Student: This site on the acyl-CoA thioesterase YigI sets hydrophobic strands beside a glycine-rich turn and several positive side chains. How can one 85-residue minibinder suit greasy surface, bare backbone and charge together?

The target is: MSSSDLDPRLLEDSSPMQQHLGFEMTAWQPDFARVEIPLSDVLMNRQGLPHGGVHATLLDSAMGFAGCYTGDPEKRQMALTLSLTVNYLAQATGTRLVAEGWRTGGGRKTYFAEGNVTDDTGNVIATATGVFRYRGMA

The starting binder is: GPLTDEQLDEFLRRRFPGLDEESVRFVRALLKAVHEIERTGSPEARRELERLLEADGFAPEDFAAFARLLAQAFTPEAIRAYLAQ

The predicted pose of the binder on its target:
Amino acid sequence: MSSSDLDPRLLEDSSPMQQHLGFEMTAWQPDFARVEIPLSDVLMNRQGLPHGGVHATLLDSAMGFAGCYTGDPEKRQMALTLSLTVNYLAQATGTRLVAEGWRTGGGRKTYFAEGNVTDDTGNVIATATGVFRYRGMA
Amino acid sequence: GPLTDEQLDEFLRRRFPGLDEESVRFVRALLKAVHEIERTGSPEARRELERLLEADGFAPEDFAAFARLLAQAFTPEAIRAYLAQ
């Protein structure tokens, strides 16, 4: 994946969840973000499959970032997730998960987004829709 | 019966403590309109929903999709269950 999809000056400090799970943002552009995580044993449930909560966390992050791109590291937009609805479609079988989110509509203070999780074998693992409310800039 | 303004405000403040006052008022008004549309099909509530979304800058083609997302995400039953905790 090309690093040209992400200006490193725009990166925020990692959240405790991001640090704990180990996911990274790999693209951030107007109305779009992508986060990725290697699959590791710590993410697995008792059946050896990634917890559904992992997919939801990646989707929340990608879809939240997707609406908050400013292109300016001095202008940090934040958003609060009001709703995230996730549909789980398939089991992950590869070595990494990729979540992509798109701001698909909205206004000045509220937006909605869609997203999906795929694994590195090309399977769509989960999809989501969500509603987000902008909050004051940091 | 329908959730009161006070119940919707309580829900939004407890569930989303980061919302400012303007946001609480806006989201409350949206939820109230969406719930009334779902309950009665009220054309008045539909006009109010559209007025709120237009004022925030939504494109008209997005109104129905967004209303559907709110209705699915924030049913009166789910809100009552939350408040009862």

Tutor: Compare each candidate with the parent, the best design so far. All structures and binding effects here are computed, not measured. Residues we mention from 80 upward are the target's, and the rest are the binder's.

Student: Ala65, in the binder's helix 4, has no steady target contact. Does A65P reduce affinity?

Tutor: No, predicted affinity increases. Pro65 rests against the target's Phe112, and Asp62 gains a hydrogen bond to the Gly106 backbone. Proline's ring probably offers the aromatic side chain more nonpolar surface. This becomes the parent.

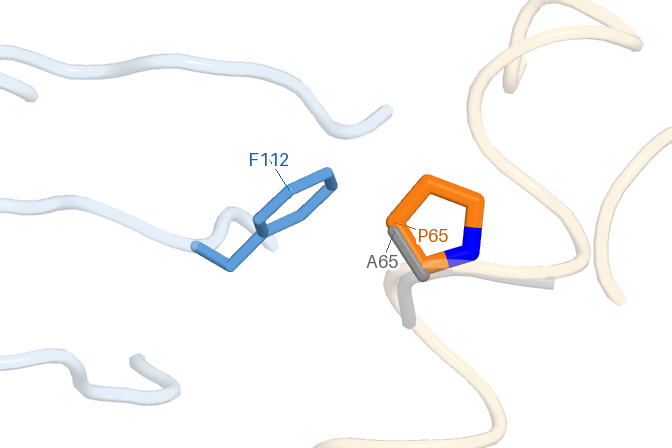
A65P beside Phe112, with the old side chain gray, the new one orange and target residues blue. Throughout, dashed lines are the polar contacts of just the one model drawn; only those that persist from model to model count as bonds in the text.

Student: Gly18 grazes the target's Leu80 and Arg135, Leu19 touches Leu80 and Arg133, Ser23 hydrogen-bonds to Arg133, and Leu69 covers Phe112, Thr129 and Val131. Will binding be looser after G18N, L19W, S23E and L69H?

Tutor: Yes, far looser in the prediction, with no reliable bound arrangement. Polar histidine may suit Leu69's largely hydrophobic patch poorly, but any of these replacements could contribute.

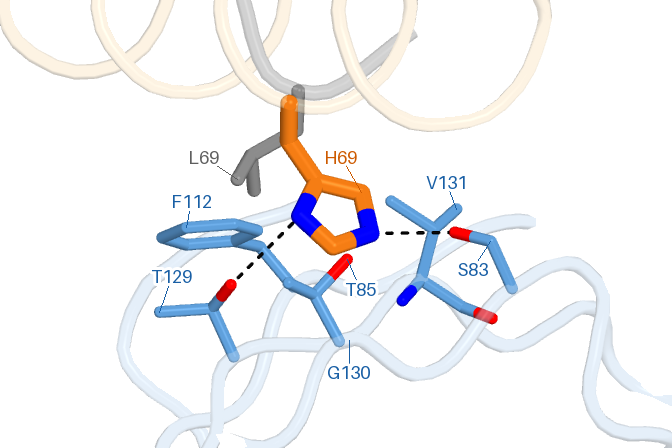
L69H near the target's Phe112, Thr129 and Val131.

Student: Phe16 touches the target's Leu80 and Leu82, Leu19 meets Leu80 and Arg133, and Asp56 hydrogen-bonds to the backbone from Arg108 to Thr110. Characterise F16W, L19Y and D56Q together.

Tutor: Unfavourable: predicted binding suffers greatly, and the binder's placement becomes uncertain. Longer, neutral glutamine may fit the turn badly, or the bulkier aromatics may crowd the leucines.

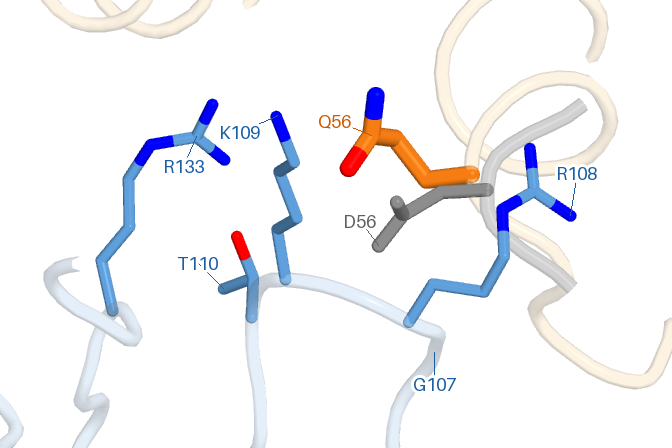
D56Q beside the target's Gly107 to Thr110 and Arg133.

Student: Ala73, in helix 4, just brushes the target's Ser83. Is A73Q a gain, a loss or neutral?

Tutor: A large predicted loss. Gln73 hydrogen-bonds to Ser83 and Thr85, while Leu69 loses contact with Thr129. The contacts don't readily explain so large a drop, though new hydrogen bonds need not repay the cost of shedding water.

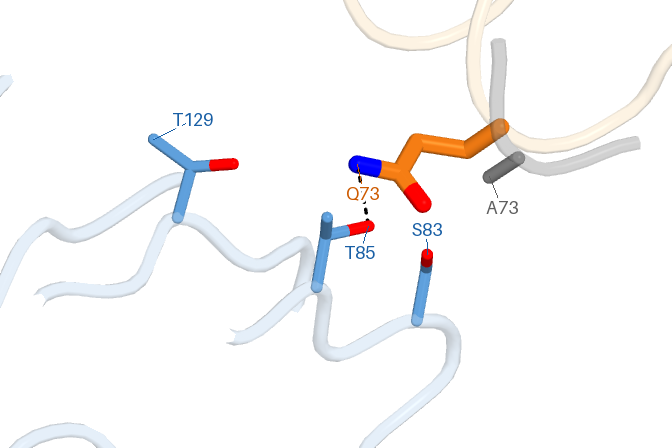
A73Q with the target's Ser83, Thr85 and Thr129.

Student: The loop residue Gly57 skims the target's Gly106, Gly107 and Arg108. Is binding up, down or flat after G57K?

Tutor: Flat, as modelled. Lysine makes the same glancing contact, apparently adding little, so the parent keeps glycine.

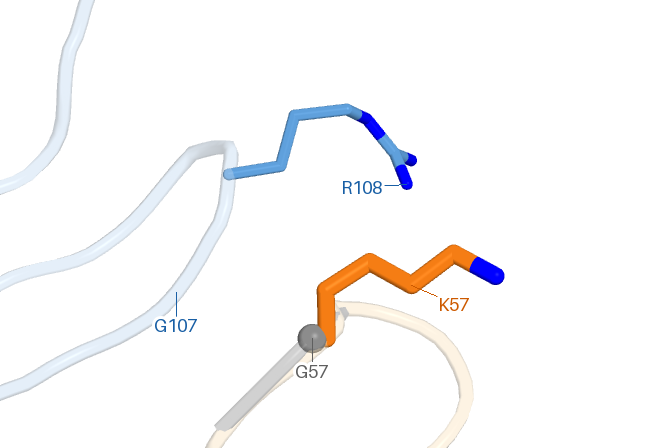
G57K near the target's Gly107 and Arg108.

Student: Asp20 has no steady contact, and Ala55's backbone hydrogen-bonds to the target's Arg108. Phe58 and Phe66 both lie against Thr110 and Phe112. Do D20E, A55L, F58R and F66V reduce affinity?

Tutor: Yes, predicted affinity falls sharply, and no trustworthy complex emerges. Removing both rings plausibly strips the hydrophobic centre of the interface, although their effects aren't separated here.

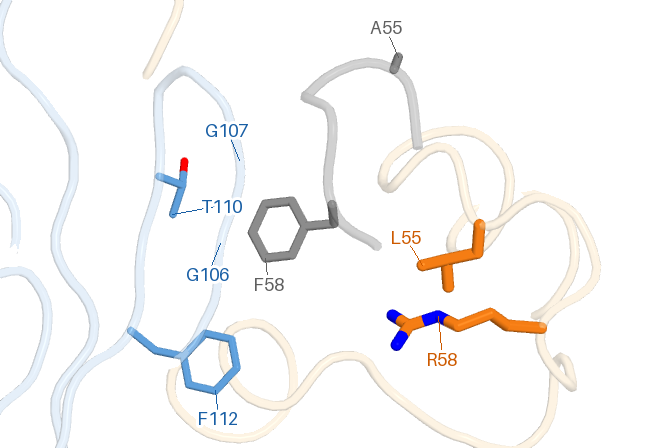
F58R and A55L laid onto the parent's pose, by the target's Gly106, Gly107, Thr110 and Phe112.

Student: Asp9, in helix 1, lacks a steady contact, Val27 in helix 2 grazes the target's Leu82, and Ala55 bonds to Arg108. Will the target be held less tightly after D9A, V27I and A55Y?

Tutor: No, more tightly, by prediction. Ile27 now leans on Arg133, although Tyr55 only brushes Arg108 and Asp62 loses its bond to Gly106. Isoleucine's extra carbon may help it reach the arginine, but no single replacement can take the credit. All three enter the parent.

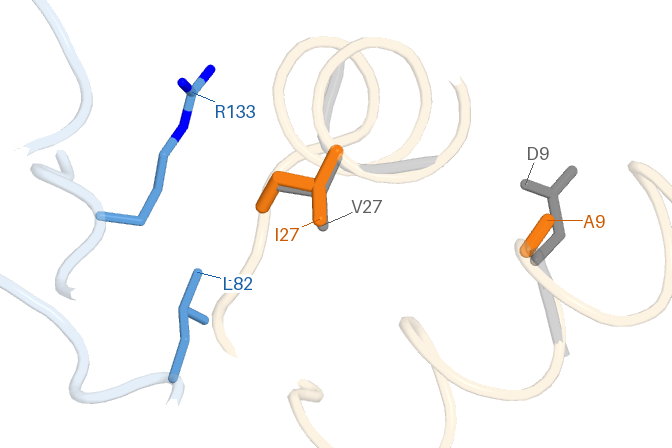
V27I and D9A, with the target's Leu82 and Arg133.

Student: Ser23, in helix 2, hydrogen-bonds to the target's Arg133. How would you characterise S23D?

Tutor: Neutral: computed binding is about unaltered. Asp23 forms a salt bridge with Arg133 and Asp62 regains its bond to Gly106, but Glu22 loses its bridge to Lys109. These changes may cancel, and the parent stays.

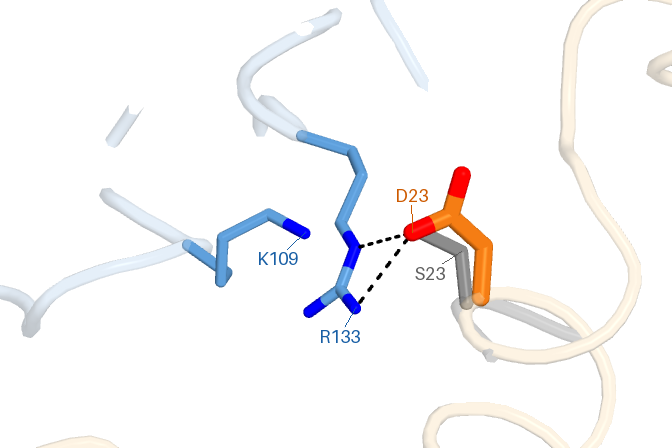
S23D with the target's Lys109 and Arg133.

Student: Ala64, in helix 4, has no lasting target contact. Label A64P as gain, loss or neutral.

Tutor: Neutral in the prediction, and it isn't kept. Unlike Pro65, Pro64 finds no partner, which suggests that proline's benefit next door depends on meeting Phe112.

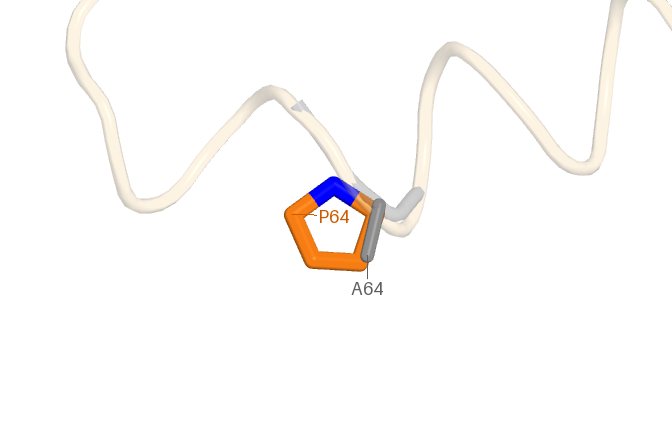
A64P, with no target residue close enough to draw.

Student: Ser23 still bonds to the target's Arg133. Phe26 now only grazes Thr110 and Arg133, as Tyr55 does Arg108 and Ala59 does Gly106. Up, down or flat after S23D, F26E, Y55A and A59P?

Tutor: Up, as predicted binding goes, and this becomes the parent. Asp23 forms salt bridges with Arg133 and Arg135, and Glu26 with Lys109 and Arg133. Ala55 recovers its backbone bond to Arg108, while Pro59 merely brushes Gly106. Hydrogen bonds also appear from Gly18 to Arg135, Asp56 to Arg108 and Asp62 to Gly106, though Leu19 leaves Arg133.

Clustered acids probably complement this positive patch. Since S23D alone is neutral, the gain seems to need at least one of its companions.

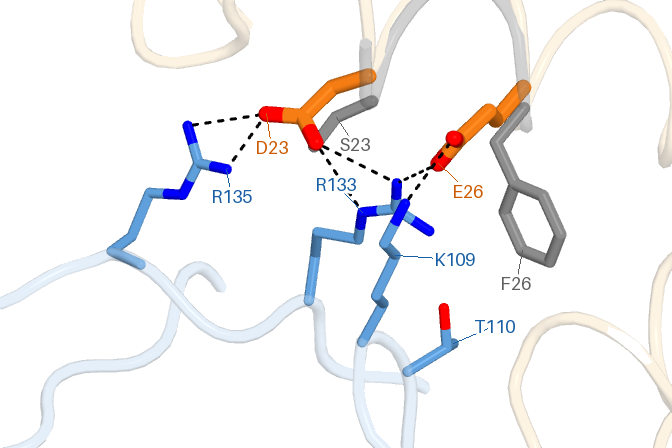
S23D and F26E with the target's Lys109, Thr110, Arg133 and Arg135.

Student: The loop residue Phe58 covers the target's Gly106, Gly107, Thr110 and Phe112. Does F58A reduce affinity?

Tutor: Yes, predicted affinity decreases. Ala58 reaches only Gly106. Asp56 and Asp62 pick up contacts with Gly107 and Gly105 respectively, but Asp56 loses a hydrogen bond to Thr110. Glycines leave room for a broad ring against the backbone, which a methyl group presumably cannot fill.

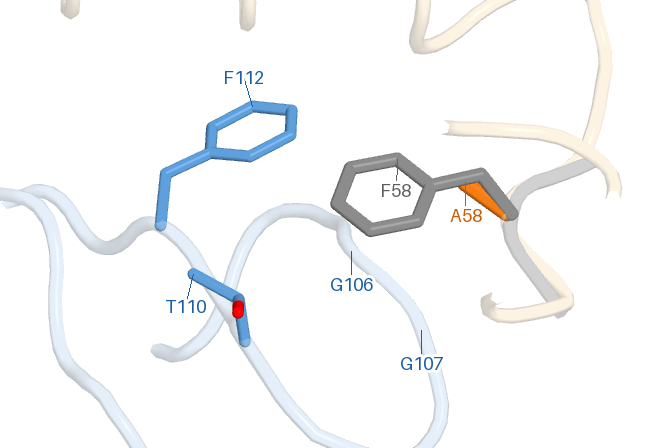
F58A against the target's Gly106, Gly107, Thr110 and Phe112.

Student: Asp56 grips the target's turn with Phe58 alongside, while Phe66 and Leu69 share Phe112 and Val131. Will binding loosen after D56E, F58V, F66H and L69F?

Tutor: Yes, it is expected to be far looser. Glu56 gains a salt bridge with Arg133 but gives up the side-chain hydrogen bonds to the turn. Val58 touches only Gly106, His66 loses Val131, and Phe69 sits on Val131 and Ser83, which Phe74 no longer touches. An added charge pair apparently cannot offset so much lost fit.

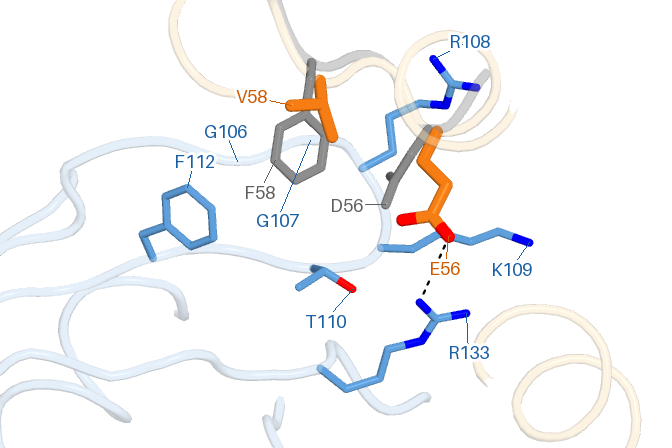
D56E and F58V near the target's Gly106 to Thr110, Phe112 and Arg133.

Student: Phe16 rests on the target's Leu80 and Leu82, Asp56 bonds to the turn, and Asp62 meets Gly106 and Phe112. Characterise F16I, D56L and D62I.

Tutor: Strongly unfavourable in the prediction, with no dependable docking. Leucine and isoleucine side chains cannot accept the hydrogen bonds that the aspartates do, a likely cost, and losing Phe16's ring may add to it.

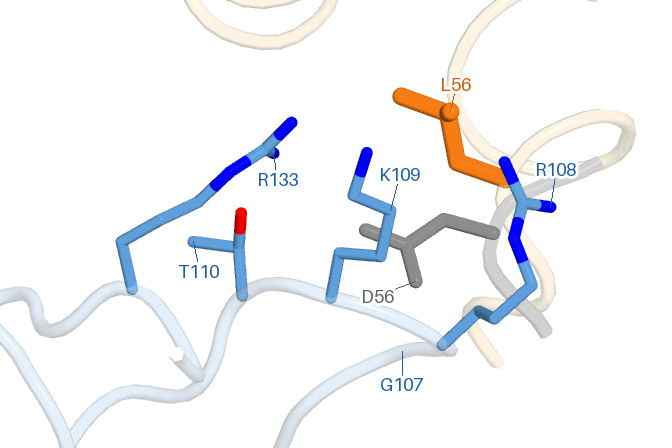
D56L beside the target's Gly107 to Thr110 and Arg133.

Student: Glu26 pairs with the target's Lys109 and Arg133, while Phe58, Pro65 and Leu69 surround Phe112. Gain, loss or neutral for E26R, F58I, P65S and L69F?

Tutor: A heavy predicted loss, leaving the binding geometry unclear. Arg26 would bring positive charge to a positive patch, while the other replacements may disturb the fit around Phe112.

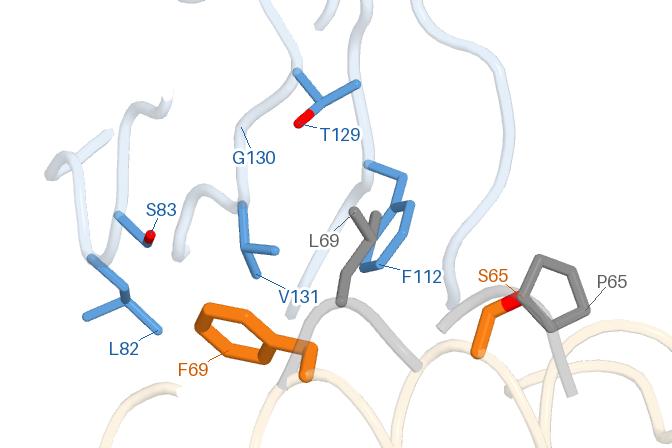
L69F and P65S near the target's Ser83, Phe112, Thr129 and Val131.

Student: Ile27 contacts the target's Arg133, Asp62 bonds to Gly106, and Pro65 touches Phe112. Up, down or flat after I27S, D62M and P65D?

Tutor: Far down, as computed, with no convincing placement. Serine and aspartate put polar groups where nonpolar contacts lie, and methionine removes a good hydrogen-bond acceptor. Any of these could be responsible.

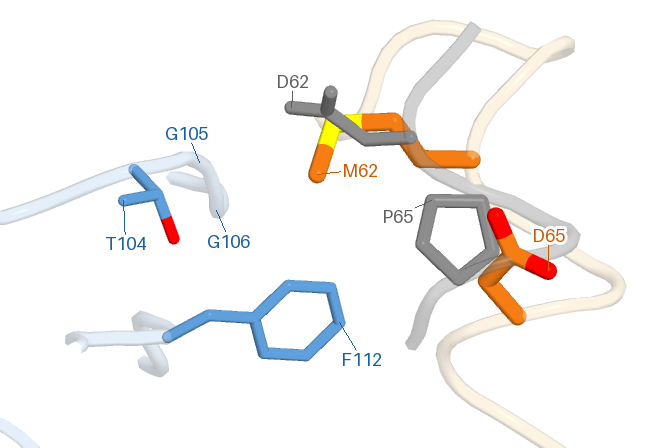
D62M and P65D by the target's Thr104 to Gly106 and Phe112.

Student: Phe66, in helix 4, spans the target's Thr110, Phe112 and Val131. Does F66S reduce affinity?

Tutor: Yes, predicted affinity drops steeply. Ser66 retains only Phe112. Although Leu70 now reaches that ring, Asp62 and Pro65 lose it, and Asp62's bond to Gly106 goes too. Phe66 therefore seems both to cover the strands and to seat its neighbours.

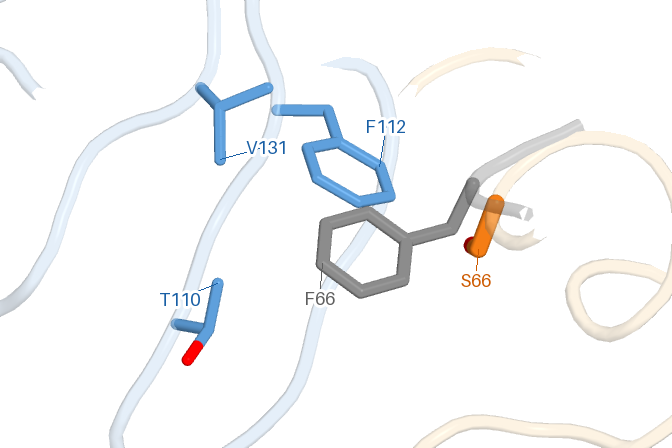
F66S over the target's Thr110, Phe112 and Val131.

Student: Glu22 pairs with the target's Lys109, and Phe58 and Leu69 flank Phe112. Will the target be bound less tightly after E22W, F58R and L69N?

Tutor: Yes, far less tightly in the prediction, and the complex is too uncertain to read contacts from. Removing an acid and making two hydrophobic positions polar probably harms both charge pairing and packing.

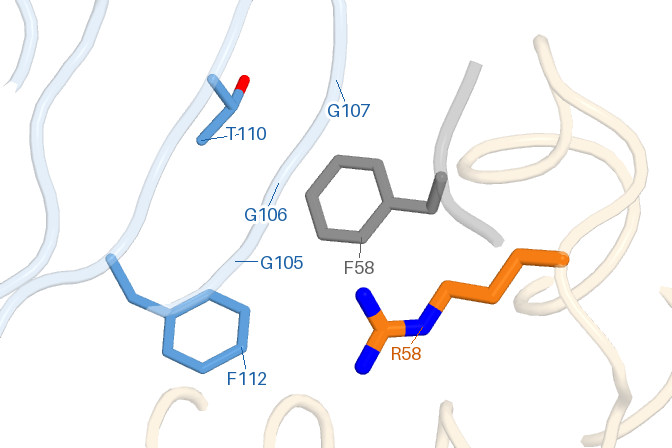
F58R laid onto the parent's pose, near the target's Gly105 to Gly107, Thr110 and Phe112.

Student: Which design is best overall?

Tutor: The one carrying D9A, S23D, F26E, V27I, A59P and A65P, with position 55 back to alanine. Its predicted binding is far better than the start's, and its interface is confidently modelled.

Its sequence is: GPLTDEQLAEFLRRRFPGLDEEDVREIRALLKAVHEIERTGSPEARRELERLLEADGFPPEDFAPFARLLAQAFTPEAIRAYLAQ

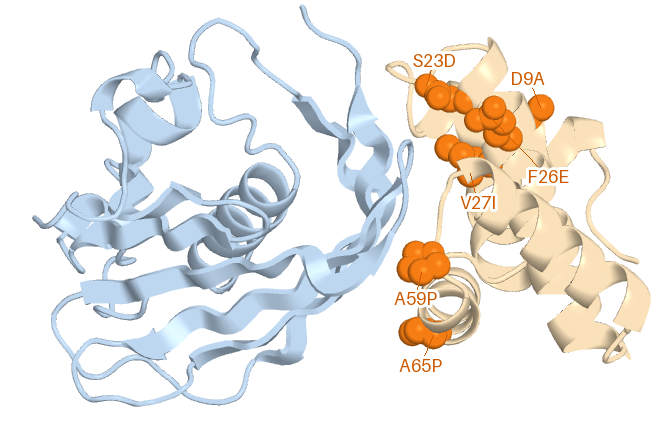
The final complex, with the target pale blue, the binder pale orange and side chains differing from the start as orange spheres.

Student: So what does this target want from a binder?

Tutor: The predictions favour a hydrophobic centre over the target's Thr110, Phe112 and Val131. Single replacements support large rings at binder positions 58 and 66, and proline at 65. Leu69 extends that surface, while Phe16, Leu19 and Phe74 cover the stretch from Leu80 to Ser83, though none is tested alone.

They also favour aspartates at 56 and 62, bonding to the target's backbone between Gly106 and Thr110, and acids at 22, 23 and 26 facing Lys109, Arg133 and Arg135, with Ile27 against Arg133. That evidence comes mostly from contacts and grouped replacements.

They argue against shrinking the central rings or putting glutamine at 73 and, less directly, against making the hydrophobic centre polar or swapping interface acids for greasy or positive residues. A new hydrogen bond or salt bridge is worth weighing against the contacts it displaces.